The target was a nuclear transport factor 2 family protein from Emcibacter, possibly a single domain of it.

Target sequence: MTIMTDKNLTETLVALEHRLLEAGATACAATFAELLHDDFVEIGKSGRRFVKSDFPEALSGPAPAVSLSDPELRPVTDTLALLLYTTTVTGRDGHIASQARRSSLWQLTDGRWQMIFHQGTPAGIT

Starting nanobody, numbered sequentially along the chain: QVQLVESGGGLVQVGGSLRLSCVVSGSDSNLPLMGWYRQAPGKRREMVADILSDGTAFYAGSVKGRFTISRDNAKKTSYLQMNNVKPEDTGVYYCRLINYKIYWGQGTQVTVSS

Predicted complex (target, then binder):
Amino acid sequence: MTIMTDKNLTETLVALEHRLLEAGATACAATFAELLHDDFVEIGKSGRRFVKSDFPEALSGPAPAVSLSDPELRPVTDTLALLLYTTTVTGRDGHIASQARRSSLWQLTDGRWQMIFHQGTPAGIT
Amino acid sequence: QVQLVESGGGLVQVGGSLRLSCVVSGSDSNLPLMGWYRQAPGKRREMVADILSDGTAFYAGSVKGRFTISRDNAKKTSYLQMNNVKPEDTGVYYCRLINYKIYWGQGTQVTVSS
């Protein structure tokens, strides 16, 4: 039995966050079906509430360049982890268009990590 | 510096098989998500398969049942077994690693001939 360290879990969950970002850009429904828990809830930067069945359709449209930085894992239980990070959207001109502070709750369910909650908060870049 | 080196590309007949390999060097991470993408001339780069460090795999619908991704964690290597290849599988295949950043290999050409 392999025990996953906090570093290894952080890397895994960050990789899954990247996969979800790419799935939004390409409208890949299968990725959302696999990585979102059935009880998933998101509170968007606008304050709007989304559930699993809203994805990927809620993300339709041209995908901006998004990068993820400053990840921080906070284990809550053996099966529940909070991941904190920052996203930066870069416009076509190469300038930063927006930033958001993000939090995700990831739950280990039936041997798989699934996102059960996500919230984005606009950062201080106008 | 992290390097991803693909190998195993080449010419393969329709219905045949080919195995791609990607070796990762210069990383001290657990290589949490390795994958393969492909790009045909004039098309966008598309996902083919991804695999987590525990062996959990994800596939594009167009290759499911025909391609198998696997990995050897001790060798820091991922493999893409391509079976029953079709002309649509022709393209440059790129190895990808995600940990805290996204890393790409330089690509290996796969050409499916009739």
């Amino acid at each position: 039995m392999t025990i996953m360290t906090d570093k290894n879990l952080t890397e895994t969950l960050v990789a899954l966050e990247h996969r979800l970002l790419e799935a939004g850009a390409t409208a890949c429904a299968a990725t959302f079906a696999e990585l979102l828990h059935d009880d998933f809830v998101e509170i968007g930067k606008s304050g709007r509430r989304f559930v699993k069945s809203d994805f990927p359709e809620a993300l339709s449209g041209p995908a901006p360049a998004v990068s993820l930085s400053d990840p921080e894992l906070r284990p809550v239980t053996d099966t529940l982890a909070l991941l904190l990070y920052t996203t930066t959207v870069t416009g076509r001109d190469g300038h930063i268009a927006s930033q958001a502070r993000r939090s995700s709750l990831w739950q280990l369910t039936d041997g798989r990590w699934q996102m059960i909650f996500h919230q984005g908060t606009p950062a201080g870049i106008t | 510096q992290v390097q991803l080196v693909e190998s195993g590309g080449g010419l393969v007949q329709v219905g045949g098989s080919l195995r791609l390999s990607c070796v990762v060097s210069g990383s001290d991470s657990n290589l949490p998500l390795m994958g393969w993408y492909r790009q045909a001339p004039g098309k966008r780069r598309e996902m083919v398969a991804d695999i987590l460090s525990d062996g959990t795999a994800f596939y594009a619908g167009s290759v499911k049942g025909r391609f198998t991704i696997s990995r050897d964690n001790a060798k820091k290597t991922s493999y893409l077994q391509m079976n029953n290849v079709k002309p649509e599988d022709t393209g440059v295949y790129y190895c990808r690693l995600i940990n805290y950043k996204i890393y790409w290999g330089q690509g290996t050409q796969v050409t499916v001939s009739s």

All structures and binding outcomes here were computed, and none was measured.

Round 1 — p.Asp54Arg + p.Tyr100Met, binder against the target: a predicted regression from the baseline, the starting nanobody. The substitutions reversed a charge in CDR2 and removed an aromatic ring from CDR3. Neither design settled into a reliable binding position, so contacts could not explain the decline.

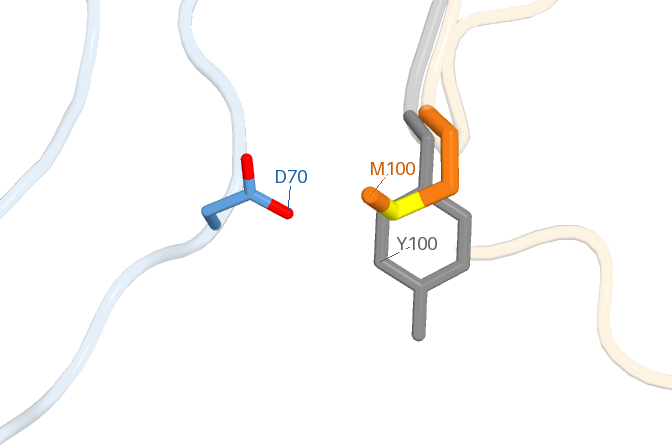
Binder p.Tyr100Met near target Asp70, with the old binder overlaid on the new pose, the old side chain gray, the new one orange and target residues blue. Each close-up shows one of several predicted models, with close polar atoms joined by dashes; the text follows the consensus of the predictions, so the two can differ.

For p.Ser29Phe + p.Leu33Tyr in round 2, predicted binding was lower. Both substitutions put aromatic bulk into CDR1, but the placement on the target remained uncertain and gave no clue to the cause. The starting nanobody stayed the baseline.

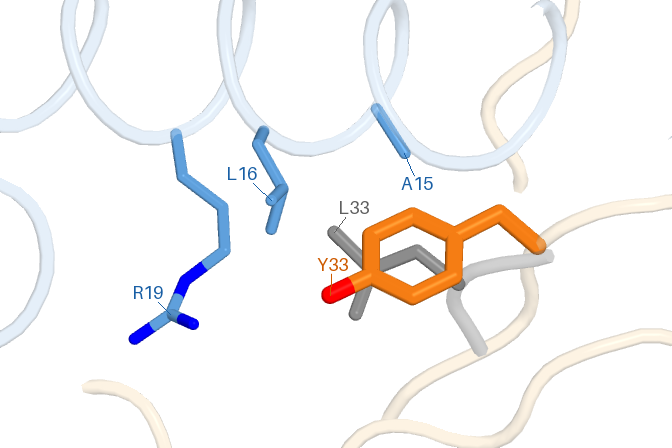
Binder p.Leu33Tyr with target Ala15, Leu16 and Arg19.

In round 3, p.Asn30Asp + p.Asn99Ser probably improved binding greatly, according to the prediction, and became the baseline. A well-defined complex emerged. Binder Asp30 in CDR1 hydrogen-bonded to target Asn8 and made a backbone hydrogen bond with target Glu11, despite their neighbouring negative charges. Binder Ser99 in CDR3 rested against the same glutamate. Both loops thus met one target helix, though their contributions could not be separated.

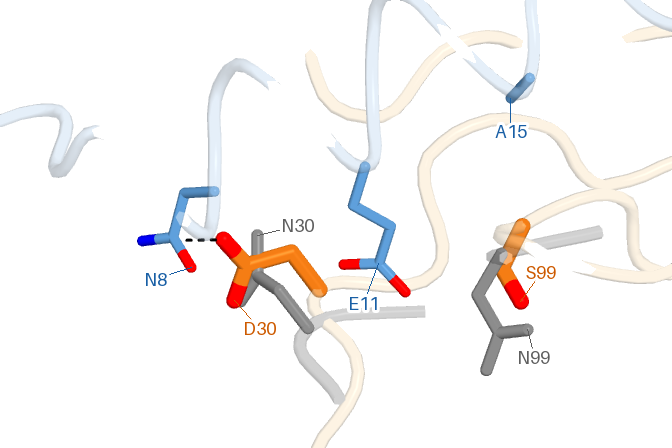
Binder p.Asn30Asp + p.Asn99Ser with target Asn8, Glu11 and Ala15.

Computed affinity following p.Tyr100Met + p.Ile102Asn in round 4 decreased, and the baseline stood. Binder Tyr100 had hydrogen-bonded to the backbone of target Lys7, made a backbone hydrogen bond with His18, and packed against Thr10, Glu11, Val14 and Pro71. Methionine, lacking the ring and hydroxyl, kept only Val14 and Pro71. Binder Asn102 gained a hydrogen bond to target His18, but binder Ser29 and Tyr37 lost theirs to target Glu11 and Glu22. In this combination, the losses apparently outweighed the gains.

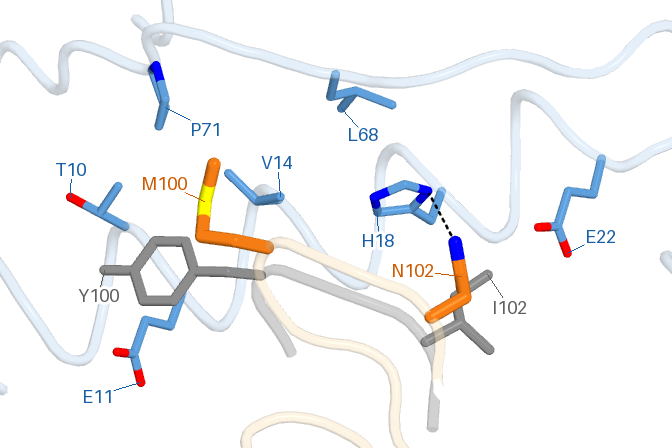
Binder p.Tyr100Met + p.Ile102Asn with target Thr10, Glu11, Val14, His18, Glu22 and Pro71.

With p.Ser29Glu + p.Ser99Lys swapped in for round 5, the nanobody ended up a much weaker predicted binder and was set aside. Both serines had touched target Glu11, Ser29 by a hydrogen bond and Ser99 by packing. The variant had no dependable pose. Charge repulsion at binder position 29 or crowding at 99 could have been responsible.

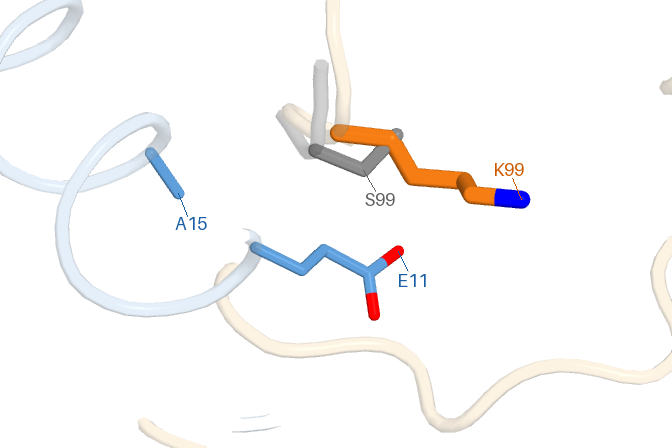
Binder p.Ser99Lys overlaid on the earlier pose, with target Glu11 and Ala15.

Round 6 suggested that p.Asp28Tyr + p.Asp30Glu may render the binder far less potent than the baseline, which was kept. The modelled complex became unreliable. Binder Asp28 had made no consistent contact, whereas Asp30 had bonded to target Asn8. Glutamate's extra carbon might have spoiled that geometry, although the new tyrosine could also have interfered.

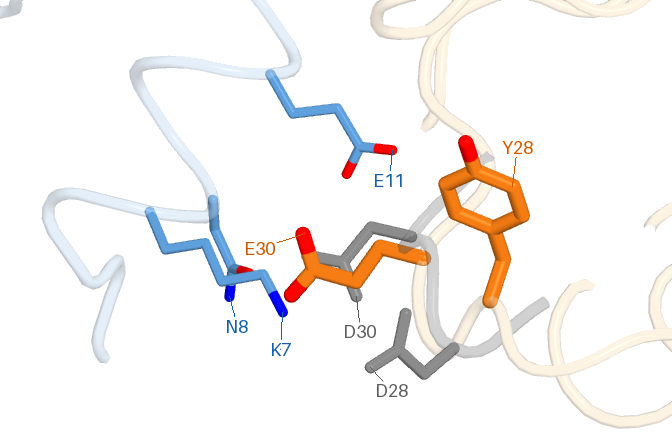
Binder p.Asp28Tyr + p.Asp30Glu overlaid on the earlier pose, with target Lys7, Asn8 and Glu11.

Round 7 — p.Phe58Trp + p.Tyr100Met, binder against the target: a predicted improvement, adopted as the baseline. In CDR2, binder Phe58 had packed against target Glu34. Tryptophan, with its larger ring system and NH donor, also reached Leu35 and hydrogen-bonded to Thr31 on that helix. Binder Met100 again covered target Val14 and Pro71, this time keeping the backbone hydrogen bond with His18. Binder Ser29 and Ser99 let go of target Glu11, while binder Leu33, Tyr37 and Thr56 picked up target Ala15, Arg19 and Arg112, respectively. Tryptophan was a plausible source of the gain, but was not tested alone.

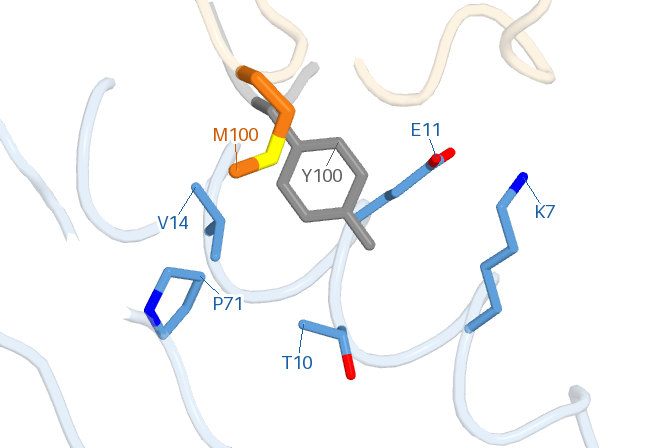
Binder p.Tyr100Met with target Lys7, Thr10, Glu11, Val14 and Pro71.

For p.Ser99Asn in round 8, predicted binding was much lower, and serine stayed. Binder Ser99 had only grazed target Val14, Ala15 and His18, yet restoring the original asparagine left the pose unresolved. This suggested that serine had contributed in round 3, perhaps by letting CDR3 sit comfortably beside the helix.

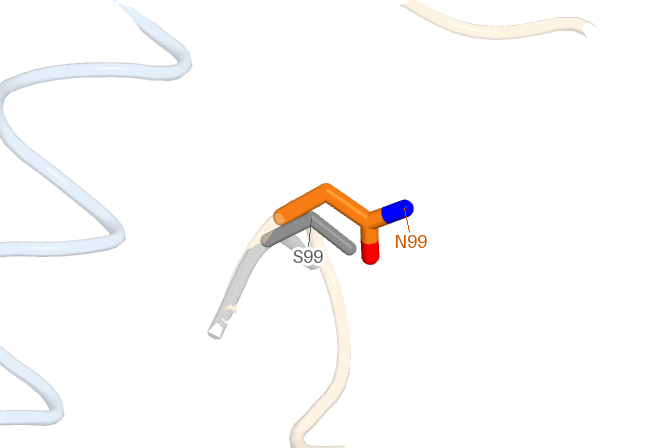
Binder p.Ser99Asn, with no target residue near enough to draw.

In round 9, the prediction was that p.Thr56Ser + p.Tyr59Leu probably impaired binding severely, so neither was kept. Binder Thr56 had leaned on target Arg112 and binder Tyr59 had brushed target Ala30, but the smaller replacements held no lasting contact. Hydrogen bonds from binder Tyr37 to target Arg19 and binder Trp58 to target Thr31 also vanished. Trimming the residues around the tryptophan may have unsettled CDR2.

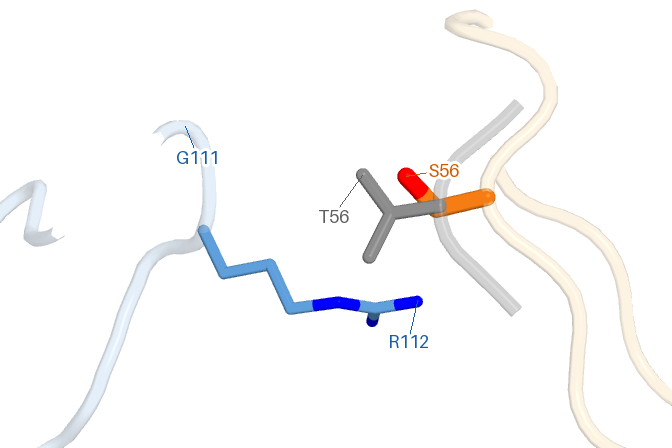
Binder p.Thr56Ser with target Gly111 and Arg112.

Modelled affinity following p.Thr56Lys in round 10 decreased, leaving the baseline in place. The lysine traded packing on target Arg112 for packing and a salt bridge with target Glu34. Binder Asp28 and Asp54 also formed salt bridges, with target Lys7 and Arg112. However, target Arg19 lost its hydrogen bond with binder Tyr37 and its packing with binder Ile98. Peripheral charge pairs, often weakened by water, seemed a poor exchange for that central grip.

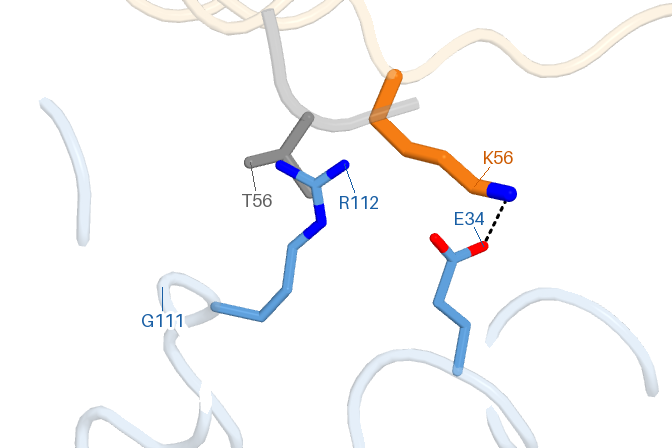
Binder p.Thr56Lys with target Glu34, Gly111 and Arg112.

Swapping in p.Pro32Thr + p.Met100Ile for round 11 gave a much weaker predicted binder, which was dropped. Binder Pro32 had lain against target Glu11 and Ala15, and binder Met100 against target Val14 and Pro71. No trustworthy pose remained. Losing proline may have loosened CDR1, or branched isoleucine may have fitted worse than flexible methionine.

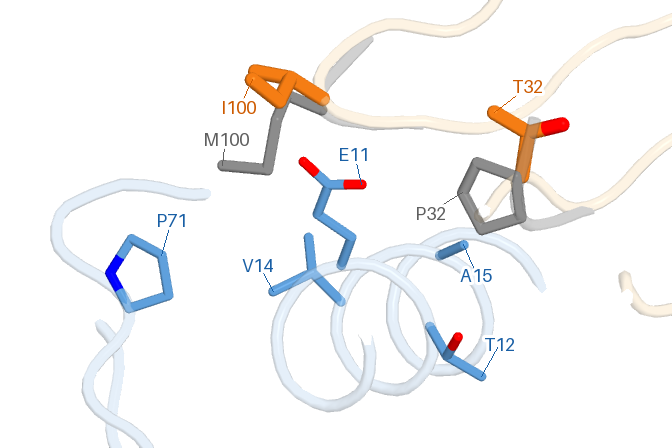
Binder p.Pro32Thr + p.Met100Ile overlaid on the earlier pose, with target Glu11, Val14, Ala15 and Pro71.

Round 12 indicated that p.Leu33Phe + p.Tyr59Phe may make the binder far less potent, and the baseline held. Binder Leu33 had nestled against target Ala15 and Arg19, with binder Tyr59 only skimming target Ala30. The variant could not be placed with confidence. As in round 2, an aromatic at 33 accompanied a predicted decline, hinting at limited room, but each time a second substitution clouded the cause.

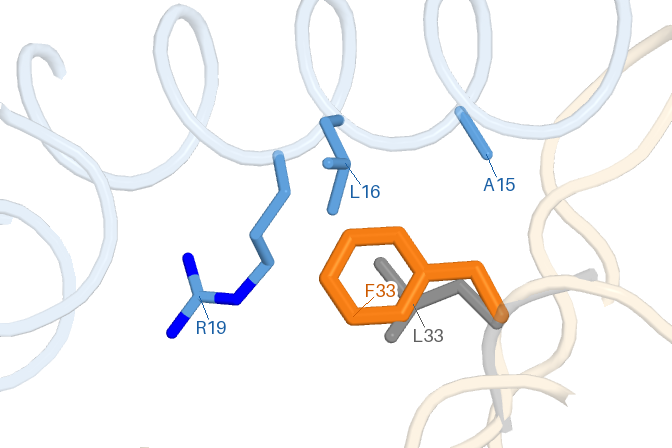
Binder p.Leu33Phe overlaid on the earlier pose, with target Ala15, Leu16 and Arg19.

Round 13 — p.Leu52Phe + p.Asp54Gly, binder against the target: a large predicted regression, not carried forward. Binder Leu52 had made a hydrophobic contact with target Leu16, while binder Asp54 had scarcely reached target Gly111. The binding position became uncertain. Phenylalanine may have been too bulky against the helix, or glycine may have left CDR2 too flexible.

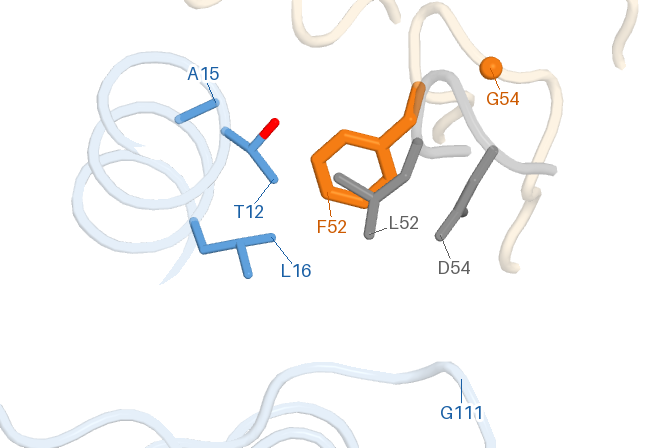
Binder p.Leu52Phe + p.Asp54Gly with target Thr12, Ala15, Leu16 and Gly111.

For p.Leu52Ser in round 14, computed binding was far lower, so leucine remained. This substitution alone left the complex ill-defined. A small polar side chain presumably could not cover target Leu16. Together with round 13, this pointed to a need for a medium-sized aliphatic residue at binder position 52.

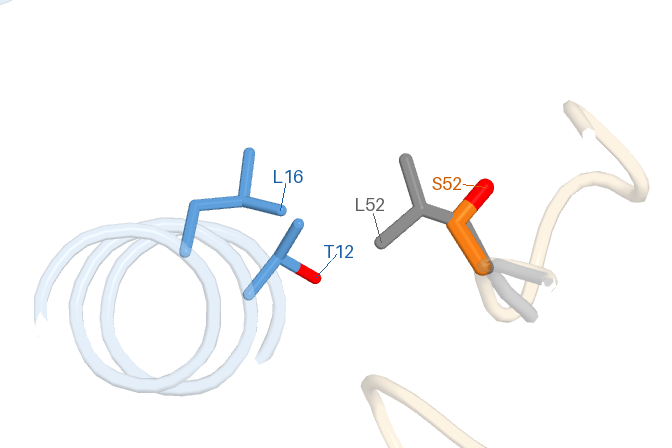
Binder p.Leu52Ser overlaid on the earlier pose, with target Thr12 and Leu16.

In round 15, p.Arg96Gly + p.Ser99Asn probably impaired binding, by prediction, and was discarded. Binder Arg96 in CDR3 had formed a salt bridge with target Glu22 while lying near the like-charged target Arg19, and glycine did neither. Binder Asn99 made a backbone hydrogen bond with target His18, but binder Trp58 lost its bond to target Thr31 and binder Ile98 left target Arg19. The decline was milder than with asparagine alone, so removing the arginine appeared to offset part of the harm, perhaps by relieving repulsion or freeing the loop.

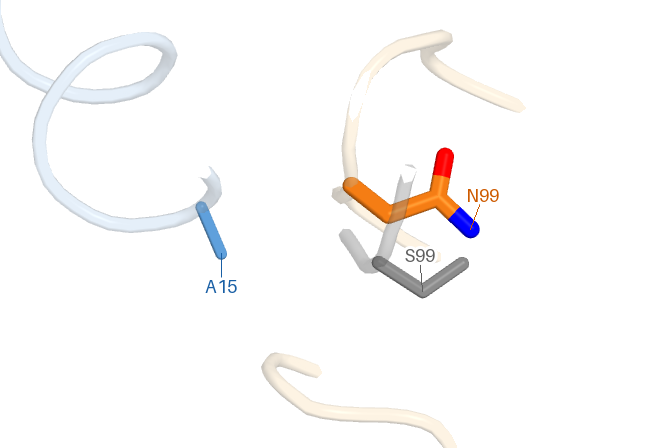
Binder p.Ser99Asn with target Ala15.

Predicted affinity following p.Pro32Asp + p.Met100Phe in round 16 decreased sharply, and the baseline was unchanged. No convincing pose survived. Aspartate put a negative charge where binder Pro32 had touched target Glu11, a likely source of repulsion. Phenylalanine replaced the methionine lying on target Val14 and Pro71, but tyrosine had fitted there earlier, making position 32 the likelier cause.

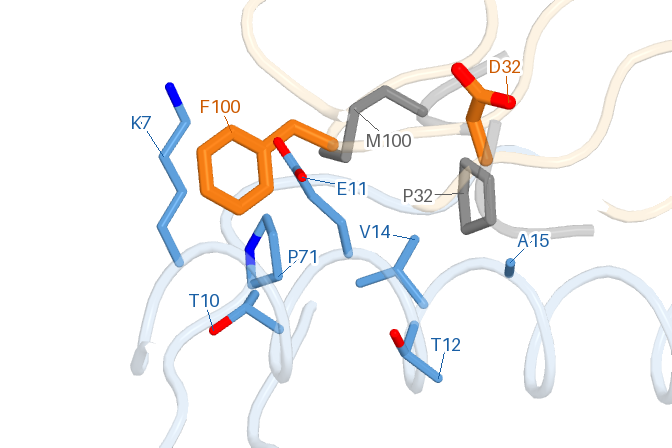
Binder p.Pro32Asp + p.Met100Phe with target Glu11, Thr12, Val14, Ala15 and Pro71.

With p.Asp50Asn swapped in for round 17, the nanobody ended up a far weaker binder in the model, and aspartate was retained. Binder Asp50 in CDR2 had formed a salt bridge with target Arg19. Asparagine has nearly the same shape but no charge, and with it the pose was no longer credible. The charge itself therefore seemed to be required.

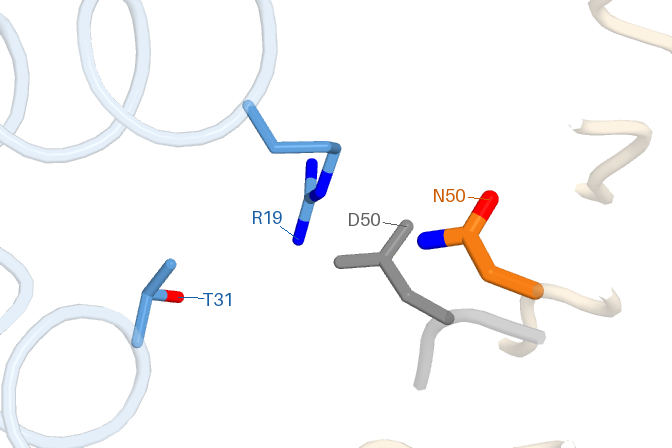
Binder p.Asp50Asn with target Arg19 and Thr31.

Round 18 predicted that p.Ile102Asn may render the binder more potent, and it became the baseline. Binder Ile102 had only brushed target His18, and asparagine was similarly light against His18 and Glu22, a polar edge that may suit an amide better. Elsewhere, binder Ser99 gained a backbone hydrogen bond with target His18, and binder Tyr37 and Trp58 packed against target Thr26 and Thr31, while binder Thr56 left target Arg112. The benefit may thus have been indirect. The same residues at 100 and 102 had fared worse in round 4, without Trp58, showing how much context mattered.

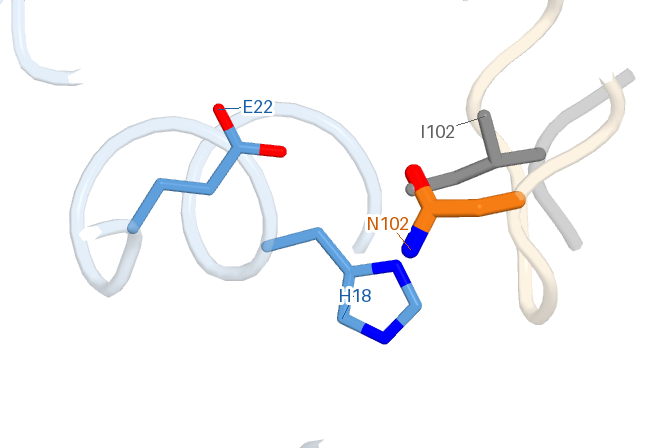
Binder p.Ile102Asn with target His18 and Glu22.

The best design carried p.Asn30Asp + p.Phe58Trp + p.Asn99Ser + p.Tyr100Met + p.Ile102Asn. It had a confidently modelled interface and was predicted to bind far better than the starting nanobody.

Final sequence: QVQLVESGGGLVQVGGSLRLSCVVSGSDSDLPLMGWYRQAPGKRREMVADILSDGTAWYAGSVKGRFTISRDNAKKTSYLQMNNVKPEDTGVYYCRLISMKNYWGQGTQVTVSS

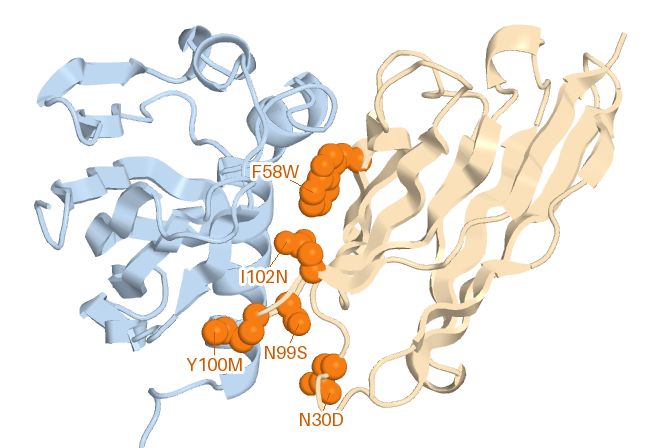
The whole final complex, with the target pale blue, the binder pale orange and side chains that differ from the start as orange spheres.

Overall, the predictions favored a binder fitted closely along the target helix from Asn8 to Arg19. The clearest preferences, each backed by a single substitution, were a negative charge at binder position 50 for target Arg19, a hydrophobic leucine at 52 for target Leu16, a small serine at 99 beside target His18, and a polar asparagine at 102.

With less direct evidence, they favored aspartate at binder position 30 to bond with target Asn8, compact nonpolar Pro32 and Leu33 over target Ala15, and Met100 across target Val14 and Pro71. On the target helix bearing Thr31, Glu34 and Leu35, binder Trp58 offered both a broad surface and a hydrogen bond. Binder Tyr37 and Ile98 completed the grip on target Arg19, binder Arg96 paired with target Glu22, and framework Arg44 and Met47 rested on the target loop at Ala25 and Cys28.

The predictions argued against neutralizing binder position 50, making 52 small and polar, enlarging 99, or trading the contacts around target Arg19 for outlying salt bridges. More tentatively, they disfavored aromatics at binder positions 33 and 52, smaller residues flanking Trp58, and further acidic side chains facing target Glu11.